Biochemist: The target is a PB1 domain-containing protein from apricot, Prunus armeniaca, possibly just one domain of it. What is the site like?

Structural biologist: It spans helices and loops, mixing aspartates with hydrophobic side chains. Every structure and outcome here is computed, not measured.

Biochemist: The target reads: MCGFRPAGDEAGFSIQMYHNGEIRGNYYVNGSVDWFDYCDKDRMSMTEIDAMVKELGHEGFINYWYNIPGDSFDDGLVKLSEDTDVLDMLVFVPDTRVINIFLEHVLACSQE

The starting binder, an antibody Fv, reads: VH: EVKLVESGGDLVKPGGSLKLSCAASGFDFSDSYLSWVRQTPDKRLEWVATIFGRGGDTYYPDSVKGRFTISRDNAKNTLYLQIDSLKSEDTAIYFCARLSYVITFKYWGQGTSVTVSS VL: DIVMTQSPATLSVTPGDRVSLSCRASQTIGNRLHWYQQKSHESPRLLIKFASTLESGIPSRFSGSGSGSDFTLSINSVEPEDVGVYYCQNGRPLRITFGGGTKLEIK

This is the structural model for those sequences.
Amino acid sequence: MCGFRPAGDEAGFSIQMYHNGEIRGNYYVNGSVDWFDYCDKDRMSMTEIDAMVKELGHEGFINYWYNIPGDSFDDGLVKLSEDTDVLDMLVFVPDTRVINIFLEHVLACSQE
Amino acid sequence: EVKLVESGGDLVKPGGSLKLSCAASGFDFSDSYLSWVRQTPDKRLEWVATIFGRGGDTYYPDSVKGRFTISRDNAKNTLYLQIDSLKSEDTAIYFCARLSYVITFKYWGQGTSVTVSS
Amino acid sequence: DIVMTQSPATLSVTPGDRVSLSCRASQTIGNRLHWYQQKSHESPRLLIKFASTLESGIPSRFSGSGSGSDFTLSINSVEPEDVGVYYCQNGRPLRITFGGGTKLEIK
């Protein structure tokens, strides 16, 4: 559950979602970032991530990637394709309160 | 320069205990994930413990759970491994290694040797 | 636990040979497979991450392929300095496991 104020003292994590750009090596360029606060790691899945992407107005074929903010020197981006990838990502939530997700727009609209 | 130096390996008897140390420098120790990986005499590599940075959560395989305790002293930039109830199968070279967020071990120490023999 | 099985156990080659080392995971792991080289009296060295991404500073004669449960490390022209043991590693978090290793030696 993300993007709304939880009742009481529920603590969560945040997703920085990078979109409308492209991946070059280990970096995301020419895009923008939006935040989803108060994400609940016990309710996170590919379905919830897809919903966030749809909320940002994106449809079509989109690949998702993540990394952990901080010292990730040469660590690269990790593909998110299925729920097991999300579970692997969430292992880091007790240690980090922020995860970066990067949208790779495979069939982005082109005026060419 | 990232540097990891293990110490404390010894010849010990079964049932004994040993505490290994790993002195770290050249990186933000307190935010880093750190692991112990051992290499047995047959050259097999076995992960035996991980400690997370900020929260300090620890993880072990079932083969050593309850006998091995990983810990850290962030003020001294030092990682520890307490090994209790030593068994002959614990004979190995013990490496300290930095675990990346993508689950790779790019930085390793040179290892410290533990021999368990009656 | 995910068991990583490497073959062959030992590979004897002549410099210049093209070689391939196999790694199989007991469960699908996507591309979360990493390769290490360990030379005599040294610590392991990361060669390849995510099955096919060459680590910085690793010679281009090394390459990796595969996904799911079957993976291959290739050396397209073996050099004498490549002697050592090669390990694959399951890269999924928490339950890290290594293959048994493939020893590469010169005839």

Numbering is sequential along each chain. H: and L: mark the heavy and light chains, and unprefixed residues are the target's. Each round is compared with the reference, the best design so far.

Take lysine in place of L:Arg32, which hydrogen-bonds to Tyr66 and forms a salt bridge with Asp88. Is predicted binding worse?

Structural biologist: No, it is better, and this becomes the reference. Lysine gives up Tyr66 but bridges both Asp85 and Asp88. Its compact charged tip probably fits well between the two carboxylates.

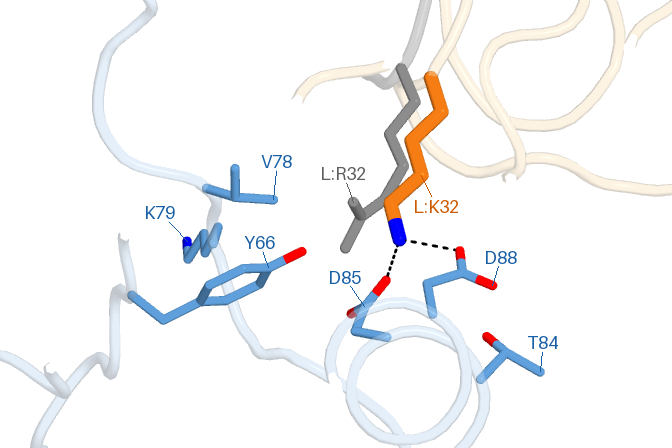
Lysine in place of L:Arg32 near Tyr66, Asp85 and Asp88, with the old side chain gray, the new one orange and target residues blue. Here and below, any dashes link polar atoms that lie close in one sampled model; some don't hold up in repeat predictions, and the text doesn't count them.

Biochemist: H:Phe52 lies against Val91, Phe92 and Asp95. Is modelled binding impaired by leucine there?

Structural biologist: Yes, impaired. Leucine keeps only Asp95. Although H:Ile103 picks up Phe92, the smaller side chain seems to cover this hydrophobic patch less well.

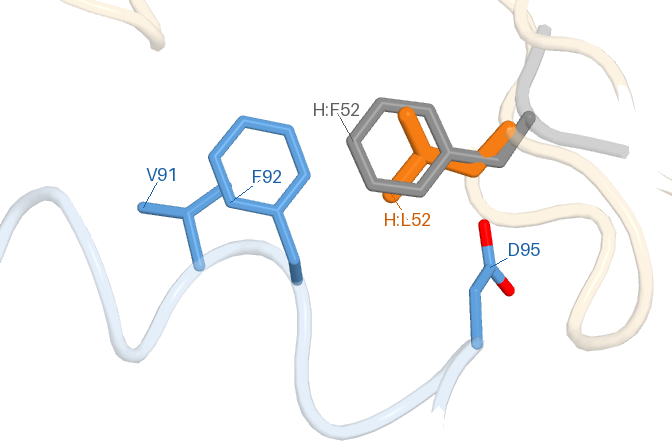
Leucine in place of H:Phe52, beside Val91, Phe92 and Asp95.

Biochemist: H:Tyr101 touches Asn67, Ile68, Asp75 and Phe92, and hydrogen-bonds to the Gly76 backbone. How do you rate histidine in its place for predicted affinity?

Structural biologist: Positive, most likely, so it is carried forward. Histidine keeps Ile68 and Phe92 and hydrogen-bonds to Asp71. That bond may outweigh the losses, which include L:Lys49's bond to the Asp75 backbone and L:Arg92's packing against Asp88.

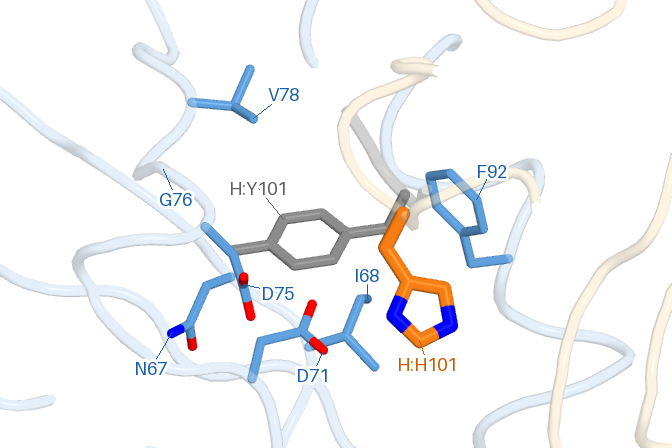
Histidine in place of H:Tyr101, among Ile68, Asp71, Gly76 and Phe92.

Biochemist: Would tryptophan in place of L:Phe50, which rests on Val78, help or hurt alongside leucine in place of L:Pro93, which meets Asp88 and Val91?

Structural biologist: Hurt, and badly, in the prediction. Both keep their partners, while H:Phe52 loses Val91. That hardly explains so large a drop, and neither mutation can be singled out.

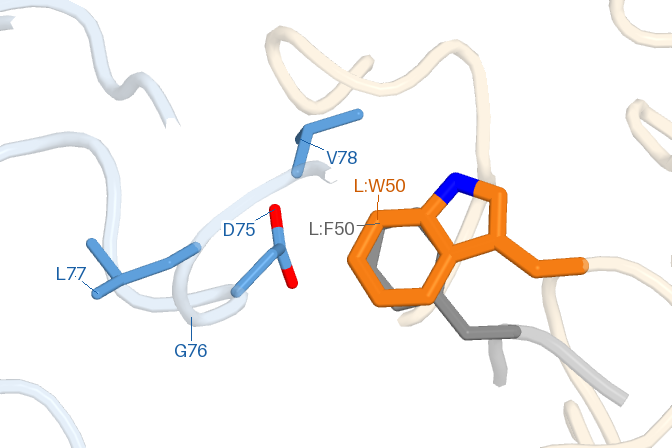
Tryptophan in place of L:Phe50, near Gly76, Leu77 and Val78.

Biochemist: H:Asp57 only grazes Pro94. Is the variant with leucine there a worse predicted binder?

Structural biologist: Yes, far worse, and the model cannot place it with confidence. Perhaps the loop needs something small or polar here, but the contacts offer no explanation.

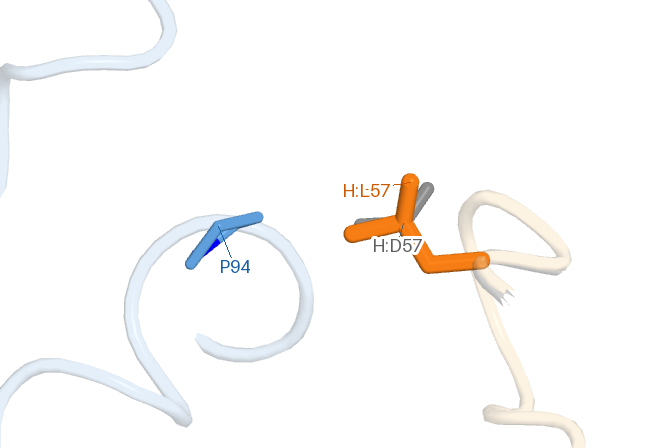
Leucine in place of H:Asp57 near Pro94, with the variant laid onto the earlier design's pose.

Biochemist: H:Val102 sits against Gly76. Does proline there impair computed binding?

Structural biologist: It does. Proline contacts Val78 instead, while H:Lys106 gains a salt bridge to Asp75 and L:Lys32 packs against Asp88. Proline's constrained backbone may distort the loop enough to outweigh those gains.

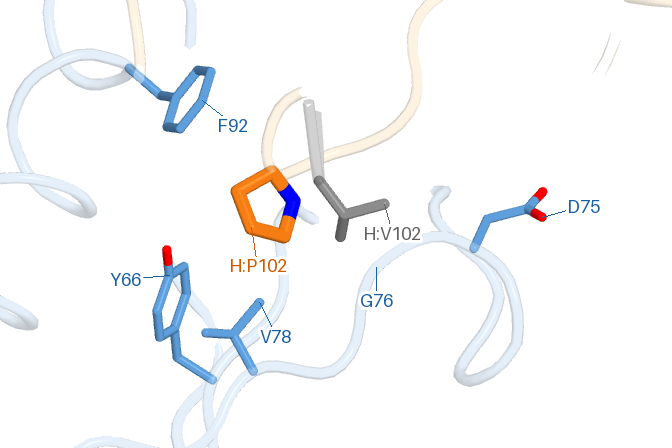
Proline in place of H:Val102, near Asp75, Gly76 and Val78.

Biochemist: Rate isoleucine in place of H:Arg54, whose backbone bonds to Asp95, together with lysine in place of L:Arg92, which bridges to Asp88.

Structural biologist: Negative for predicted affinity, most likely. Both interactions survive, and the lysine also packs against Asp88, so contacts don't account for it. Removing a positive charge near an acidic surface could matter, but either mutation might be responsible.

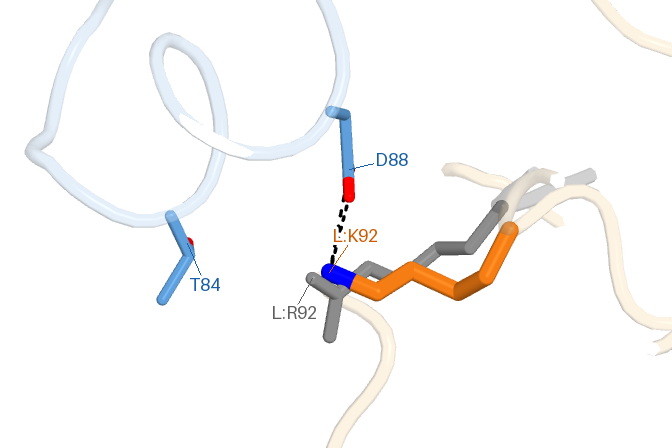
Lysine in place of L:Arg92, near Thr84 and Asp88.

Biochemist: H:Tyr33 packs against Phe92 and Asp95 and hydrogen-bonds to the latter. Would histidine there help or hurt, paired with phenylalanine in place of L:Arg92, Asp88's salt-bridge partner?

Structural biologist: The pair is predicted to hurt severely, leaving no reliable pose. Histidine is shorter than tyrosine and phenylalanine is uncharged, so two polar anchors may fail at once. I can't divide the blame.

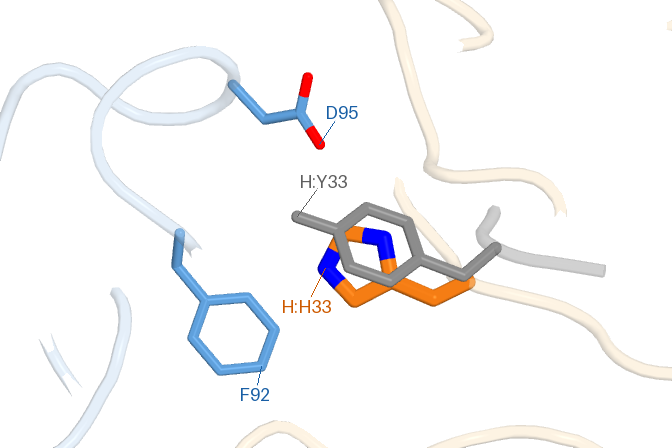
Histidine in place of H:Tyr33, beside Phe92 and Asp95.

Biochemist: L:Leu94 contacts Val91. Is predicted binding worse with tyrosine in its place?

Structural biologist: Yes, it is worse. Tyrosine still meets Val91, so the cause is unclear, though its extra bulk finds no new partner.

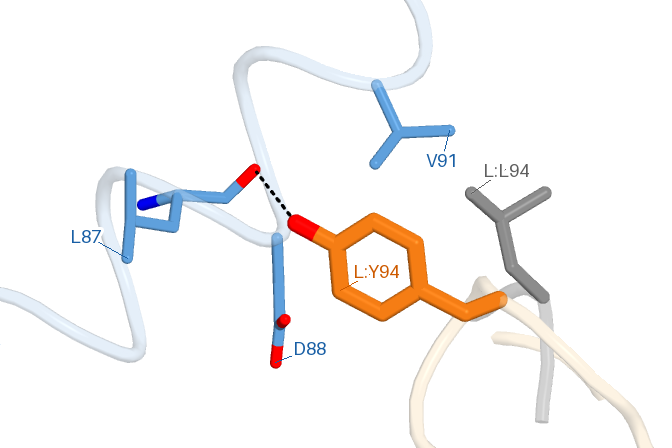
Tyrosine in place of L:Leu94, near Leu87, Asp88 and Val91.

Biochemist: H:Arg54 bonds to Asp95 through its backbone, and H:Gly55 just brushes that aspartate. Is modelled binding impaired by lysine and serine in their respective places?

Structural biologist: Not at all; it's enhanced, and both join the reference. Lysine keeps the backbone bond, while serine nestles against Asp95 and hydrogen-bonds through both backbone and hydroxyl. That plausibly explains the gain, though neither mutation is tested alone.

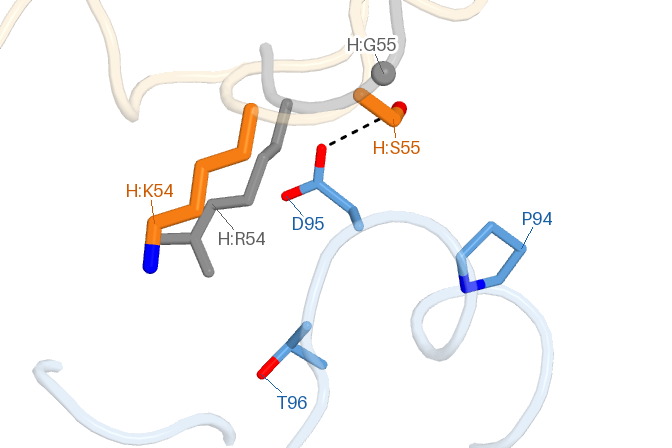
Lysine in place of H:Arg54 and serine in place of H:Gly55, near Pro94, Asp95 and Thr96.

Biochemist: L:Glu55 lies near the like-charged Asp75. Rate histidine in its place for predicted affinity.

Structural biologist: Null, most likely, so the reference stands. Histidine removes the like-charge pairing but makes no lasting contact. Any repulsion was presumably mild.

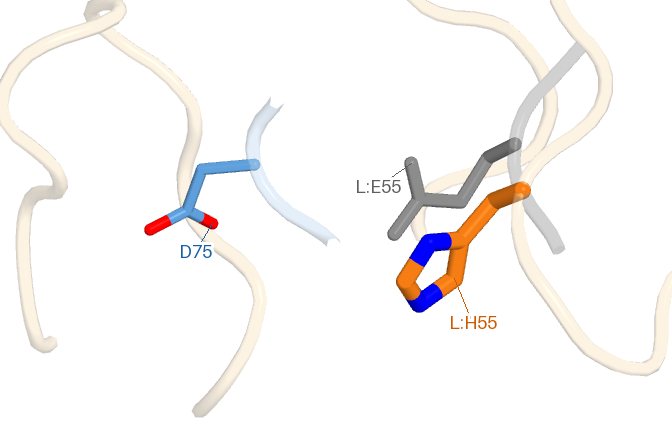
Histidine in place of L:Glu55, near Asp75.

Biochemist: Would serine in place of H:Asp57, at the fringe of Pro94, help or hurt along with threonine in place of H:Val102, now against Gly76 and Val78?

Structural biologist: Neither, really, by the prediction, and they aren't kept. Serine has no stable partner. Threonine keeps Gly76 and trades Val78 for a hydrogen bond to the Asp75 backbone, perhaps an even exchange, though the two mutations could offset each other.

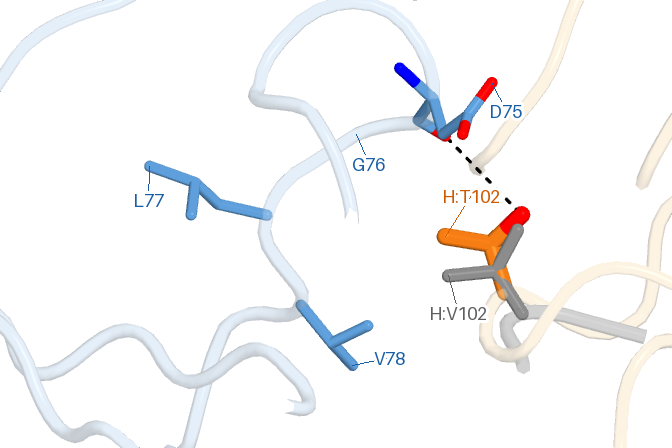
Threonine in place of H:Val102, near Asp75, Gly76 and Val78.

Biochemist: L:Lys32 bridges Asp85 and Asp88. Is the variant with tyrosine there predicted to bind worse?

Structural biologist: Yes, worse. Tyrosine reaches Val78 and hydrogen-bonds to Asp85, but a neutral ring apparently cannot make up for two salt bridges.

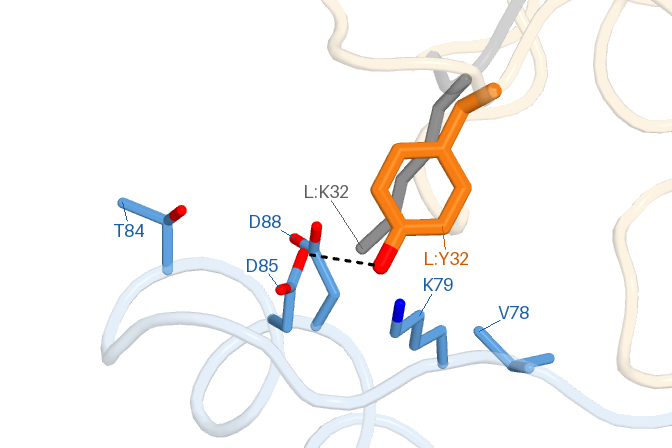
Tyrosine in place of L:Lys32, near Val78, Asp85 and Asp88.

Biochemist: L:Arg92 pairs with Asp88. Is computed binding impaired by histidine alone in its place?

Structural biologist: Yes, impaired. Histidine scarcely reaches Asp88, and H:Val102 loses Gly76. Being shorter and mostly neutral, histidine is probably a poor partner for this carboxylate.

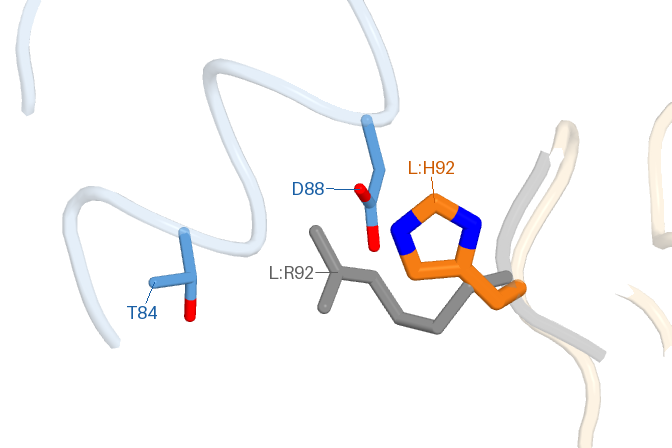
Histidine in place of L:Arg92, near Thr84 and Asp88.

Biochemist: H:His101 touches Ile68 and Phe92 and bonds to Asp71. How do you rate restoring tyrosine in its place?

Structural biologist: Negative for predicted affinity, most likely. Tyrosine regains its earlier contacts and adds Val78. Elsewhere, H:Phe52 gains Phe92 and H:Ser100 and L:Lys49 gain contacts with Asp75, while H:Val102 loses Gly76. But the Asp71 bond is gone, which again suggests it matters more than broad packing.

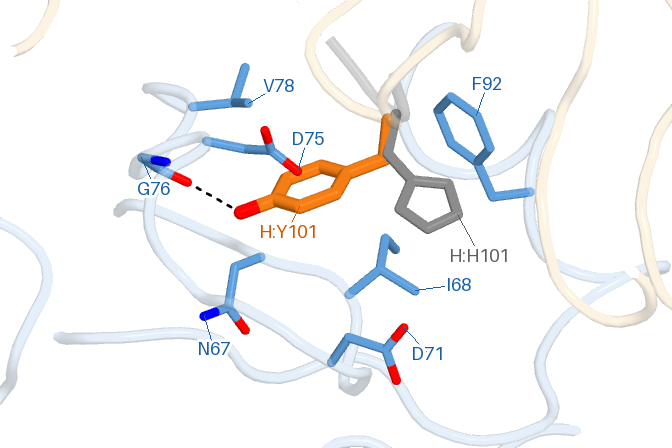
Tyrosine in place of H:His101, among Ile68, Asp71, Gly76 and Phe92.

Biochemist: Which design comes out best overall?

Structural biologist: The one carrying L:Lys32, H:His101, H:Lys54 and H:Ser55. It is predicted to bind far better than the start, with moderate confidence in its interface.

Its sequence is: VH: EVKLVESGGDLVKPGGSLKLSCAASGFDFSDSYLSWVRQTPDKRLEWVATIFGKSGDTYYPDSVKGRFTISRDNAKNTLYLQIDSLKSEDTAIYFCARLSHVITFKYWGQGTSVTVSS VL: DIVMTQSPATLSVTPGDRVSLSCRASQTIGNKLHWYQQKSHESPRLLIKFASTLESGIPSRFSGSGSGSDFTLSINSVEPEDVGVYYCQNGRPLRITFGGGTKLEIK

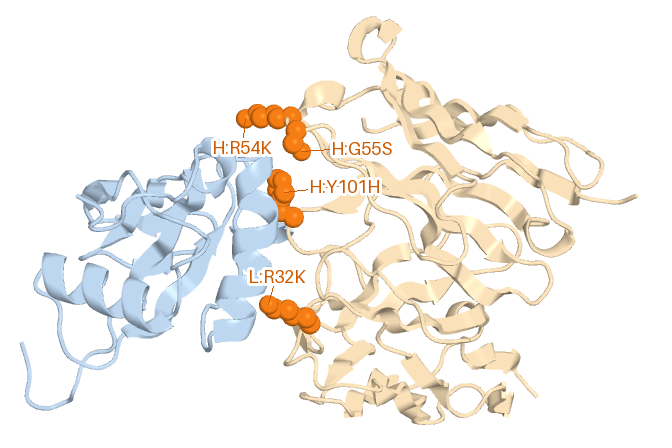
The whole final complex, with the target pale blue, the binder pale orange and side chains that differ from the start as orange spheres.

Biochemist: So what does this target want from a binder?

Structural biologist: The predictions favor well-placed partners for its aspartates: L:Lys32 between Asp85 and Asp88, L:Arg92 on Asp88, and H:His101 on Asp71. Asp95 takes hydrogen bonds from H:Tyr33, the backbone of H:Gly53 through H:Ser55, and that serine's hydroxyl. The hydrophobic surface suits aromatic H:Phe52 and aliphatic L:Leu94 on Val91, with H:Val102 and L:Phe50 over Val78.

They disfavor neutral rings replacing those two light-chain cations, leucine at H:52 or H:57, proline at H:102, and tyrosine at L:94 or H:101. Extra contacts alone are a poor guide; matching each side chain's charge and reach to its partner appears to count for more.